How does a small protein grip a surface where broad aromatic rings lie beside acidic and basic side chains? Rings offer room for packing, while buried charges need partners. That is the problem posed by this site on a secreted Streptomyces protein, and the binder is a nanobody. All structures and effects described here come from computation, and real binding may differ.

Target sequence: MRAKIIHGLAAAAMLAVPLTAGTASAAAPAASRTIAAPQGCTHWYLYNKEGTTEGYICGYYATGWVRDDRADGRCPFTRFYTWDDEVVDGPLVGPKGTVKNFTVYAPNGGQFLGYASIKWASC

Starting nanobody: QVQLQESGGGLVQPGGSLRLSCAASGDISSILSSGWYRQSPGKQRELVATILPDGDRFHVYSVKGRFTISRENAKNAWYLQMNSLKPEDTGVYYCHAYRRRRGQSWGQGTQVTVSS

The two are predicted to dock like this:
């Protein structure tokens, strides 16, 4: 199954949001979530059989989380694309149940297209 | 600049099929991703499907398994095969391209009407 983009959902799914704070945890994300995209940002919510990722693309940066959903040696990550035909990948996450928060920046002062995809790699 | 021209819209009964075509001309090498959006009356324009710069194809959940985007590079064209059409698929369909350096190109739109 290919990853899906759910742009048509007016509200972000009430999916797990990563917890704050300095102790790393595979716990479900905190309940403190905003279902509407911040102004000037595009919301993404994507999943495939390996994982789930959600966040916001805000021009020169993208911020969100990724979770590994399957114990099979495949680690999901989020892929972003720039207006300058570049690819920026977020972090791999594993093992199953692990959630990683991330922020990535478009290189060379560029900006992201308003679209992301979910991929996986062996880990 | 890139110019986009849609064709293939029309009136169809529920369960029917249509194939939309988008022909691109002009600065084709600037196109980074190619897609289709739609707009129903009273709603915002929404993504239907896109071909990403790395060649992956995405379809929004509401059309998965029914619609298929494809691209024919030799003709600078991409297509939306729409099967098992439902009344809620009614709207104006726009071909769309993200272009290098923050550009977007839109077609004029083609009406798709699914009516019982």
């Amino acid at each position: 199954m290919r990853a899906k983009i759910i742009h048509g959902l007016a509200a972000a799914a009430m999916l797990a949001v990563p917890l704050t704070a300095g102790t790393a945890s595979a716990a479900a994300p905190a309940a403190s979530r905003t279902i509407a995209a911040p102004q000037g940002c595009t919301h993404w919510y994507l999943y495939n059989k390996e994982g789930t990722t959600e966040g916001y693309i805000c021009g020169y940066y993208a911020t969100g989380w990724v979770r590994d959903d399957r114990a099979d040696g495949r680690c999901p990550f989020t892929r972003f694309y720039t207006w300058d035909d570049e690819v920026v990948d977020g972090p791999l996450v594993g093992p199953k149940g692990t959630v990683k928060n991330f922020t990535v920046y478009a290189p060379n002062g560029g900006q992201f297209l308003g679209y992301a995809s979910i991929k996986w790699a062996s880990c | 600049q890139v110019q986009l021209q849609e064709s293939g819209g029309g009136l169809v009964q529920p369960g029917g099929s249509l194939r939309l075509s988008c022909a691109a001309s002009g600065d084709i090498s600037s196109i980074l991703s190619s897609g289709w959006y739609r707009q129903s009356p009273g709603k915002q324009r929404e993504l239907v499907a896109t071909i990403l710069p790395d060649g992956d194809r995405f379809h929004v959940y509401s059309v998965k398994g029914r619609f298929t985007i494809s691209r024919e590079n030799a003709k600078n064209a991409w297509y939306l095969q729409m099967n098992s059409l439902k009344p809620e698929d009614t709207g104006v369909y726009y071909c769309h391209a993200y272009r290098r350096r923050r550009g977007q190109s839109w077609g004029q739109g083609t009406q798709v009407t699914v009516s019982s």

Residues are numbered sequentially along each chain, without an antibody scheme. Every substitution is in the binder and is made on the best design so far.

Q: Give me a call on L52T, in CDR2: keep, cut, or indifferent?

A: Cut; predicted binding worsens sharply. The leucine lies against the target's Y81 and Y115, and with threonine the complex has no reliable placement. The starting design may need that hydrophobic contact to stay seated.

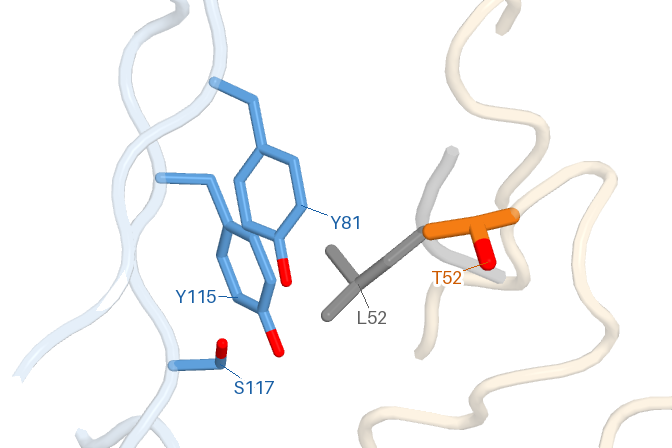
L52T laid onto the earlier pose, with the old side chain gray, the new one orange, and target Y81, Y115 and S117 blue. Here and below, any dashes link polar atoms that lie close in one sampled model; the text counts only contacts that most of the models share.

Q: Is the predicted effect of R100P, in CDR3, positive, negative, or null?

A: Strongly negative. The arginine forms a salt bridge with target D85, and the proline design cannot be docked with confidence. Proline removes the charge and restricts the backbone, and either could be responsible.

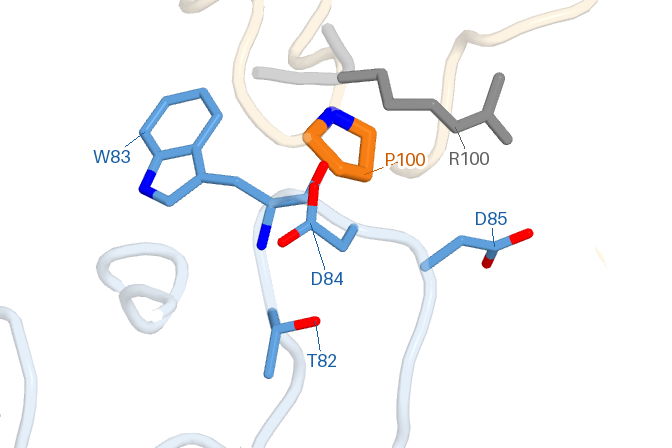
R100P laid onto the earlier pose, near target W83, D84 and D85.

Q: With Y98K, in CDR3, would you expect a stronger or weaker binder?

A: Much stronger, by prediction, so Y98K is carried forward. The tyrosine packs against target W83 and L113. Lysine keeps both contacts, adds a hydrogen bond to the W83 backbone and forms a salt bridge with target D85. Its hydrocarbon stem and charged tip seem to suit a spot where greasy and polar groups meet.

The pose also shifts. Binder L47, L52 and F58 gain contacts with target Y115, S117 and W44, respectively. Binder L32 leaves W83 and L113, and binder D54 loses its salt bridge to target R79.

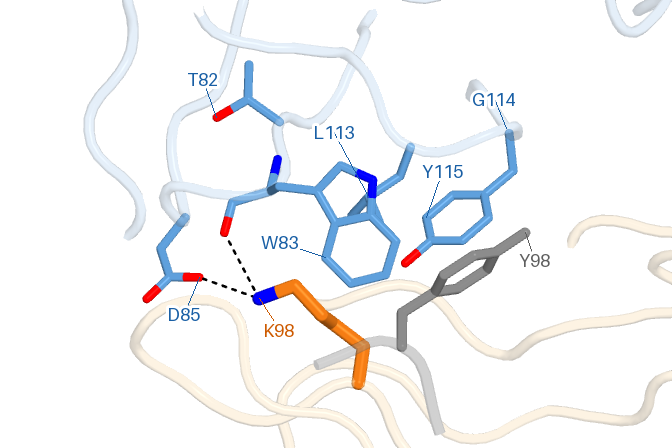
Y98K among target W83, D85, L113 and Y115.

Q: Where does K98T land relative to the best design so far?

A: Far below it in predicted binding. No dependable pose emerges. Threonine is short and neutral, so it probably cannot replace lysine's reach to target W83, L113 and D85.

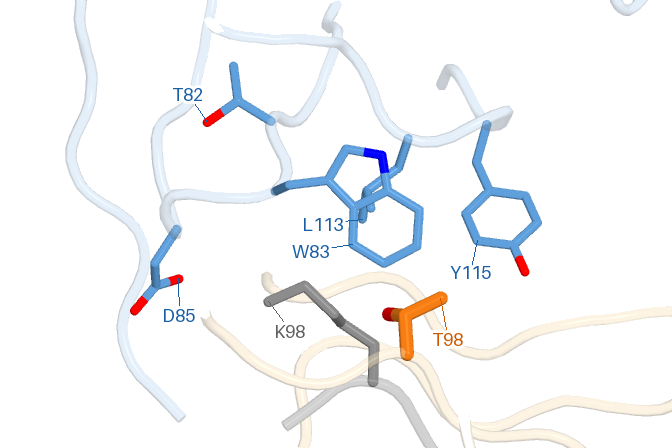
K98T near target W83, D85 and L113.

Q: Keep, cut, or indifferent on K98L?

A: Cut; modelled binding falls steeply, again without a trustworthy pose. Leucine offers hydrocarbon for target W83 and L113 but nothing for D85 or the W83 backbone, which suggests that packing alone is insufficient.

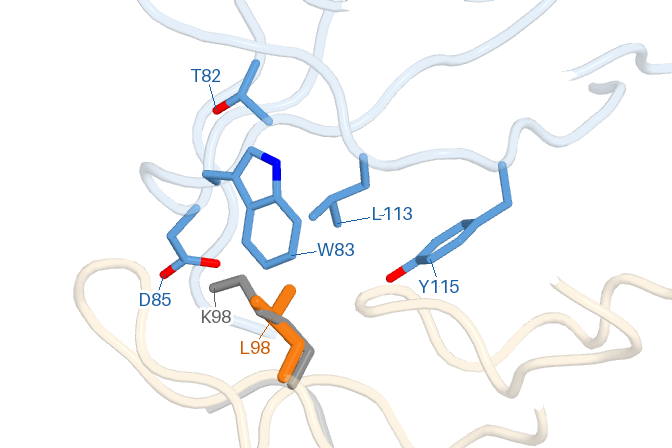
K98L beside target W83, D85 and L113.

Q: Is the computed effect of Q104E, in CDR3, positive, negative, or null?

A: Null, and glutamine stays. Both side chains rest against target W83. They have nearly the same shape, and the added charge appears to matter little here.

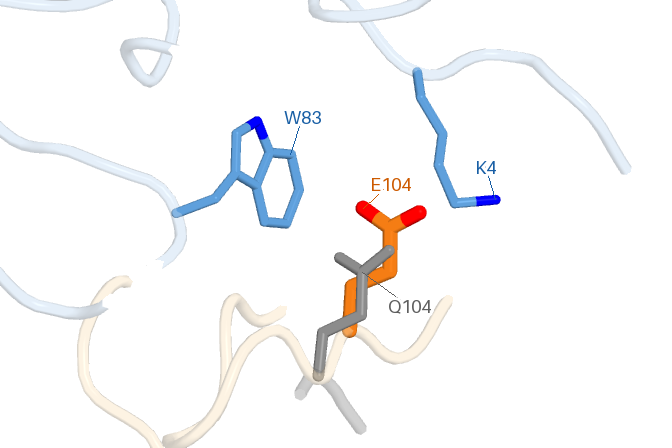
Q104E with target K4 and W83.

Q: Would G103I, in CDR3, make a stronger or weaker binder?

A: Neither; predicted binding is comparable, so glycine remains. It only grazes target W83, and isoleucine finds no consistent partner. Elsewhere, gains such as binder F58 and V60 meeting target T42 may offset losses such as binder P53 leaving target Y81.

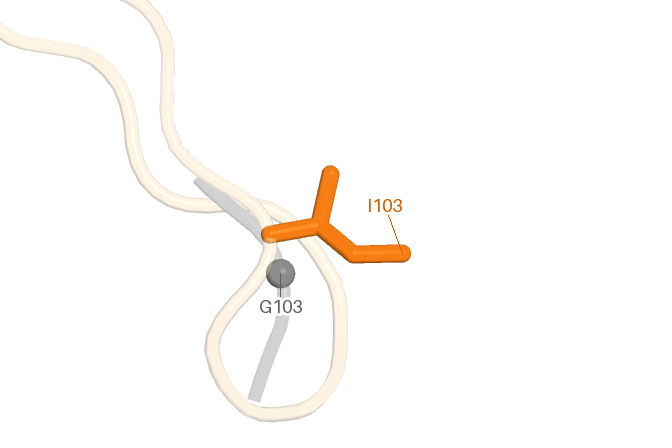
G103I, with no target residue close enough to draw.

Q: Where does R102P, in CDR3, land against the best design so far?

A: Below it in modelled affinity. The arginine packs against target W83, shares a backbone hydrogen bond with it and forms a salt bridge with target D84. Proline merely brushes this patch, and losing those interactions probably explains the drop.

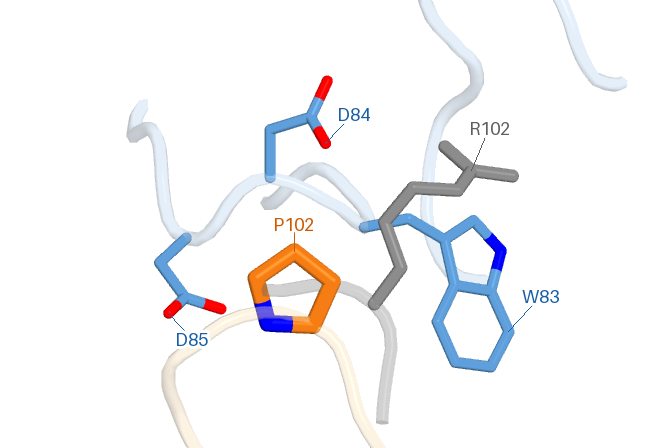
R102P beside target W83, D84 and D85.

Q: What is your call on S33N, in CDR1: keep, cut, or indifferent?

A: Indifferent; predicted binding is flat, and serine stays. Asparagine preserves the hydrogen bond to target Y115 and adds packing against it, while binder D54 loses its hydrogen bond to target Y81. The changes may cancel.

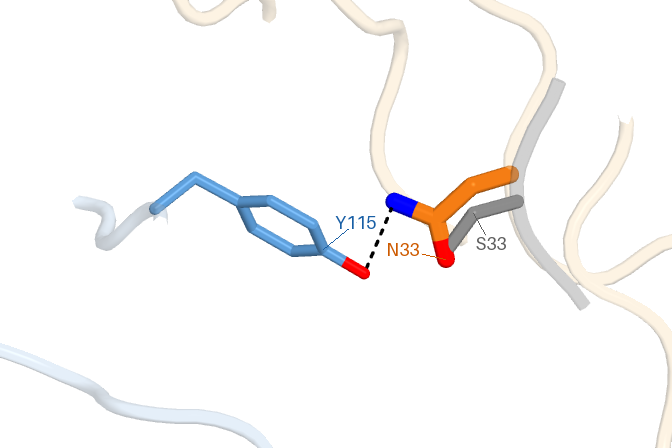
S33N next to target Y115.

Q: Is the effect of F58H, in CDR2, positive, negative, or null?

A: Null by prediction, so it is not adopted. Phenylalanine packs against target W44, L46 and Y115. Histidine gives up W44, keeps the others and hydrogen-bonds to the backbone of target A116. A smaller, polar ring seems an adequate substitute.

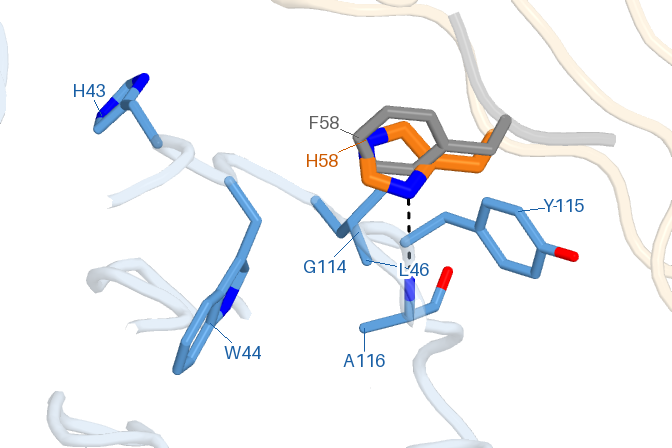
F58H among target W44, L46, Y115 and A116.

Q: If T50P were made in CDR2, would you expect a stronger or weaker binder?

A: Much weaker, as modelled. Threonine sits against target Y115, whereas proline makes no lasting contact. The binder shifts, and its L47 also leaves Y115. Proline has no backbone NH and may disturb the strand that supports this surface.

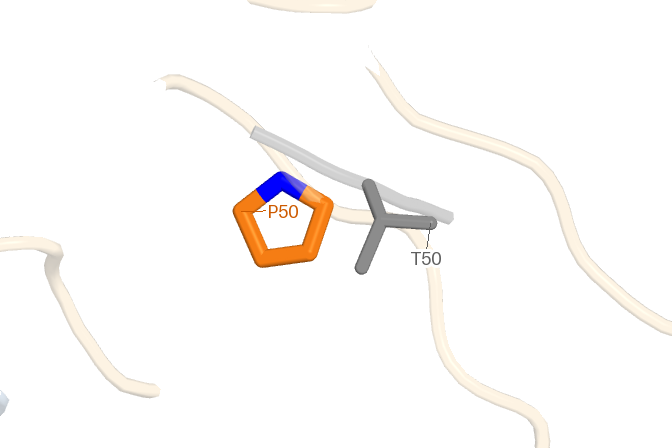
T50P, with the old binder laid onto the new pose and no target residue close enough to draw.

Q: Where does K98S fall relative to the best design so far?

A: Far below it in computed binding. Serine still touches target W83 but loses the backbone hydrogen bond, the L113 contact and the D85 salt bridge. The pose moves, taking binder F58 off target W44 and Y115. Lysine's combination of length and charge appears to be what tyrosine, threonine, leucine and serine all lack.

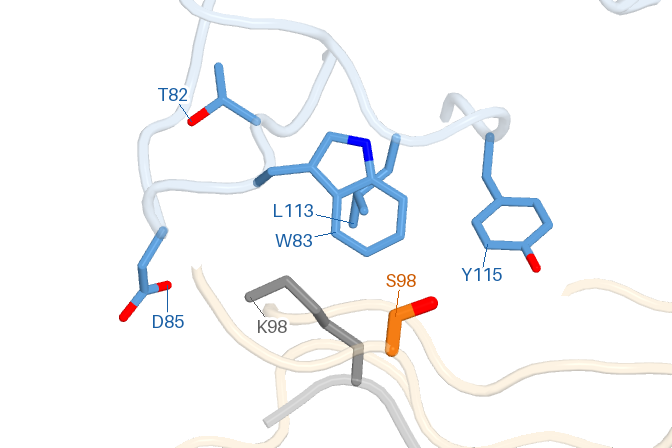
K98S near target W83, D85 and L113.

Q: Give me a call on L52D: keep, cut, or indifferent?

A: Cut; predicted binding is much worse. Aspartate retains leucine's contacts with target Y81 and Y115, hydrogen-bonds to target Y81 and S117, and forms a salt bridge with target K119. These contacts do not explain the loss. One possibility is the cost of burying a charge against aromatic rings, close to the binder's acidic D54 and D56.

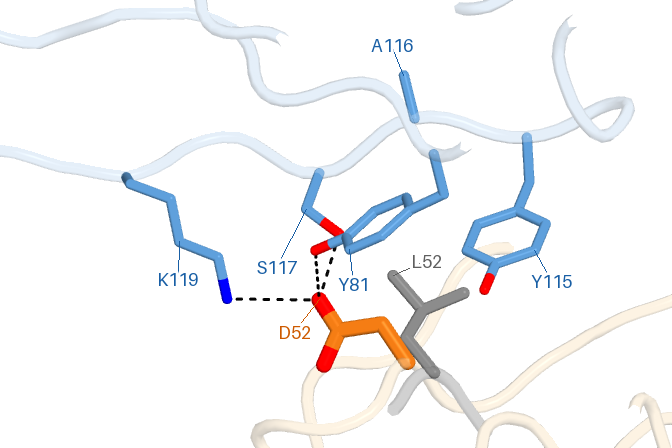
L52D among target Y81, Y115, S117 and K119.

Q: Is the modelled effect of D56S, in CDR2, positive, negative, or null?

A: Null, and aspartate is retained. It packs against target S117 and pairs with target K119, while serine scarcely reaches either. This salt bridge seems dispensable, perhaps because binder D54 also pairs with K119.

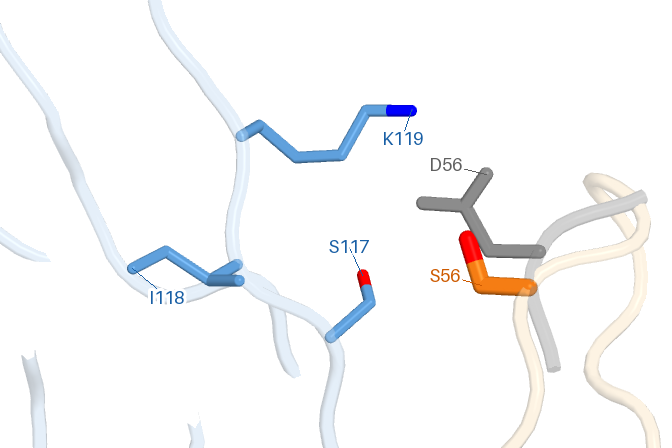
D56S near target S117 and K119.

Q: Would you call R101K, in CDR3, a stronger or weaker binder?

A: Neither; expected affinity is comparable, and arginine stays. Both residues hydrogen-bond to target D85 through the binder's backbone, so exchanging one long basic side chain for another plausibly changes little.

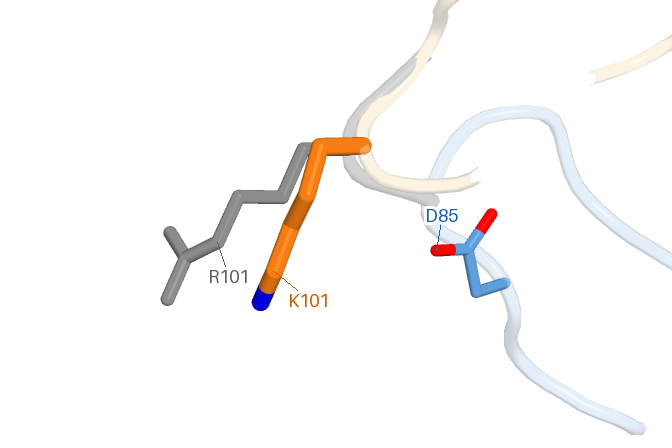
R101K beside target D85.

Q: Where does F58G land relative to the best design so far?

A: Far below it in predicted binding, with no convincing pose. Glycine leaves no side chain to cover target W44, L46 and Y115, and it loosens the backbone. Since histidine is tolerated, a ring's bulk may matter more than its exact chemistry.

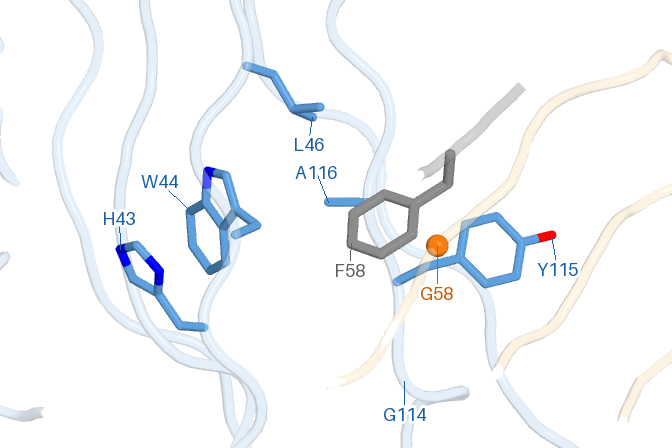
F58G near target W44, L46 and Y115.

Q: Keep, cut, or indifferent on S33A?

A: Indifferent; computed binding is flat, and serine remains. Alanine trades the hydrogen bond to target Y115 for simple packing. With serine, asparagine and alanine all comparable, that bond looks optional.

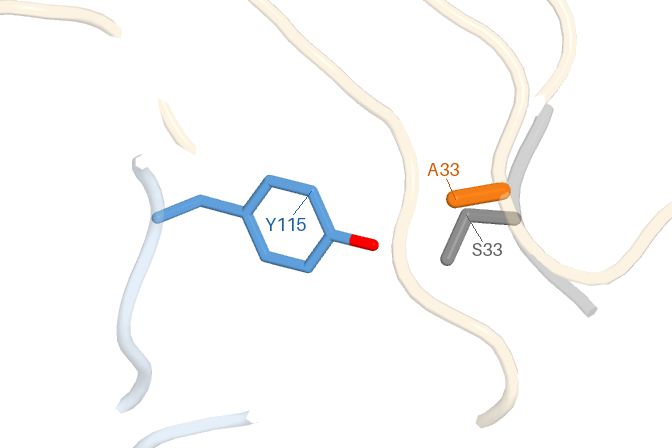
S33A next to target Y115.

Q: Is the effect of L52T, this time on the design carrying Y98K, positive, negative, or null?

A: Positive; predicted affinity improves, and L52T is carried forward. Threonine keeps leucine's packing against target Y81 and Y115 and turns the contact with target S117 into a hydrogen bond. Binder D54 regains its salt bridge to target R79 and packs against Y81, while binder D56 gains a hydrogen bond to S117.

The same substitution fares badly in the starting design, which differs only at position 98. Lysine there may hold the binder in a pose where a smaller side chain fits, and threonine supplies a hydrogen bond without aspartate's charge.

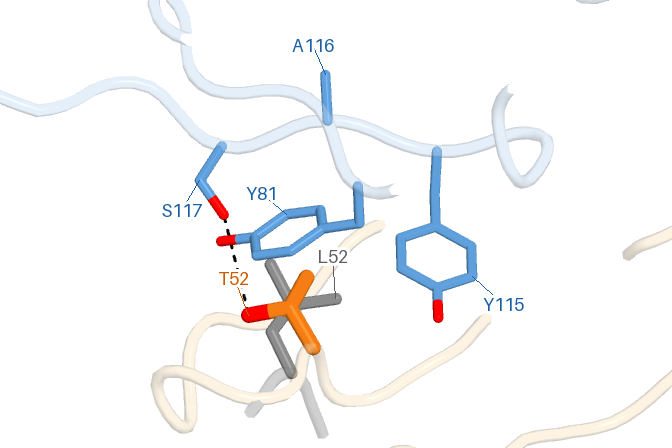
L52T among target Y81, Y115 and S117.

Q: If R99E were made in CDR3, would you expect a stronger or weaker binder?

A: Neither; predicted binding is comparable, so arginine stays. Both residues only skim target D85, probably too lightly for the charge reversal to matter.

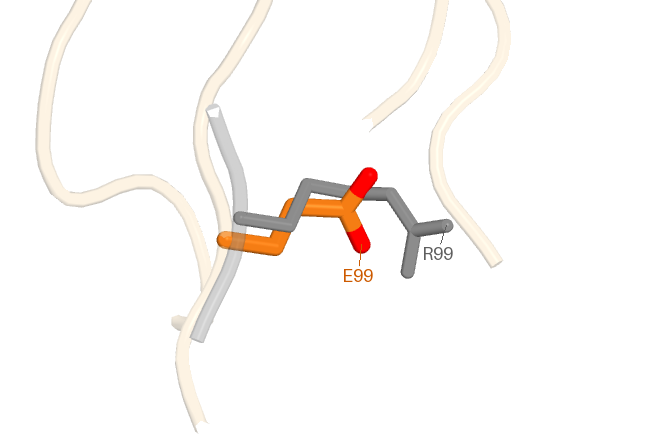
R99E, with no target residue close enough to draw.

The best design overall is L52T+Y98K. It has a confidently modelled interface and is predicted to bind far better than the starting nanobody.

Final sequence: QVQLQESGGGLVQPGGSLRLSCAASGDISSILSSGWYRQSPGKQRELVATITPDGDRFHVYSVKGRFTISRENAKNAWYLQMNSLKPEDTGVYYCHAKRRRRGQSWGQGTQVTVSS

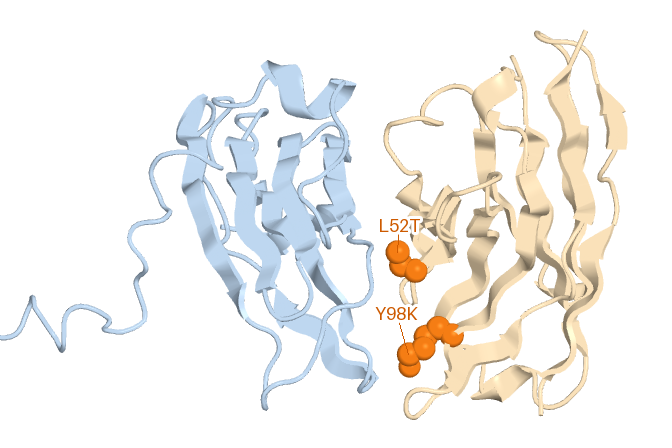
The final complex, with the target pale blue, the binder pale orange and the side chains that differ from the start as orange spheres.

At target W83, L113, D84 and D85, the predictions favor long, basic side chains: lysine at binder position 98 and arginine at 102. Across target W44, L46 and Y115, they favor a ring at binder position 58, either phenylalanine or histidine, with threonine kept at 50. Against target Y81, Y115 and S117, they favor a small, neutral hydrogen-bonding threonine at binder position 52, seen only with K98 in place. Binder D54 pairs with target R79 and K119, though its importance is untested.

Binder positions 33, 56, 99, 101, 103 and 104 tolerate the substitutions tried. The predictions argue against the neutral residues tried at 98, aspartate at 52, glycine at 58, and proline at 50, 100 or 102.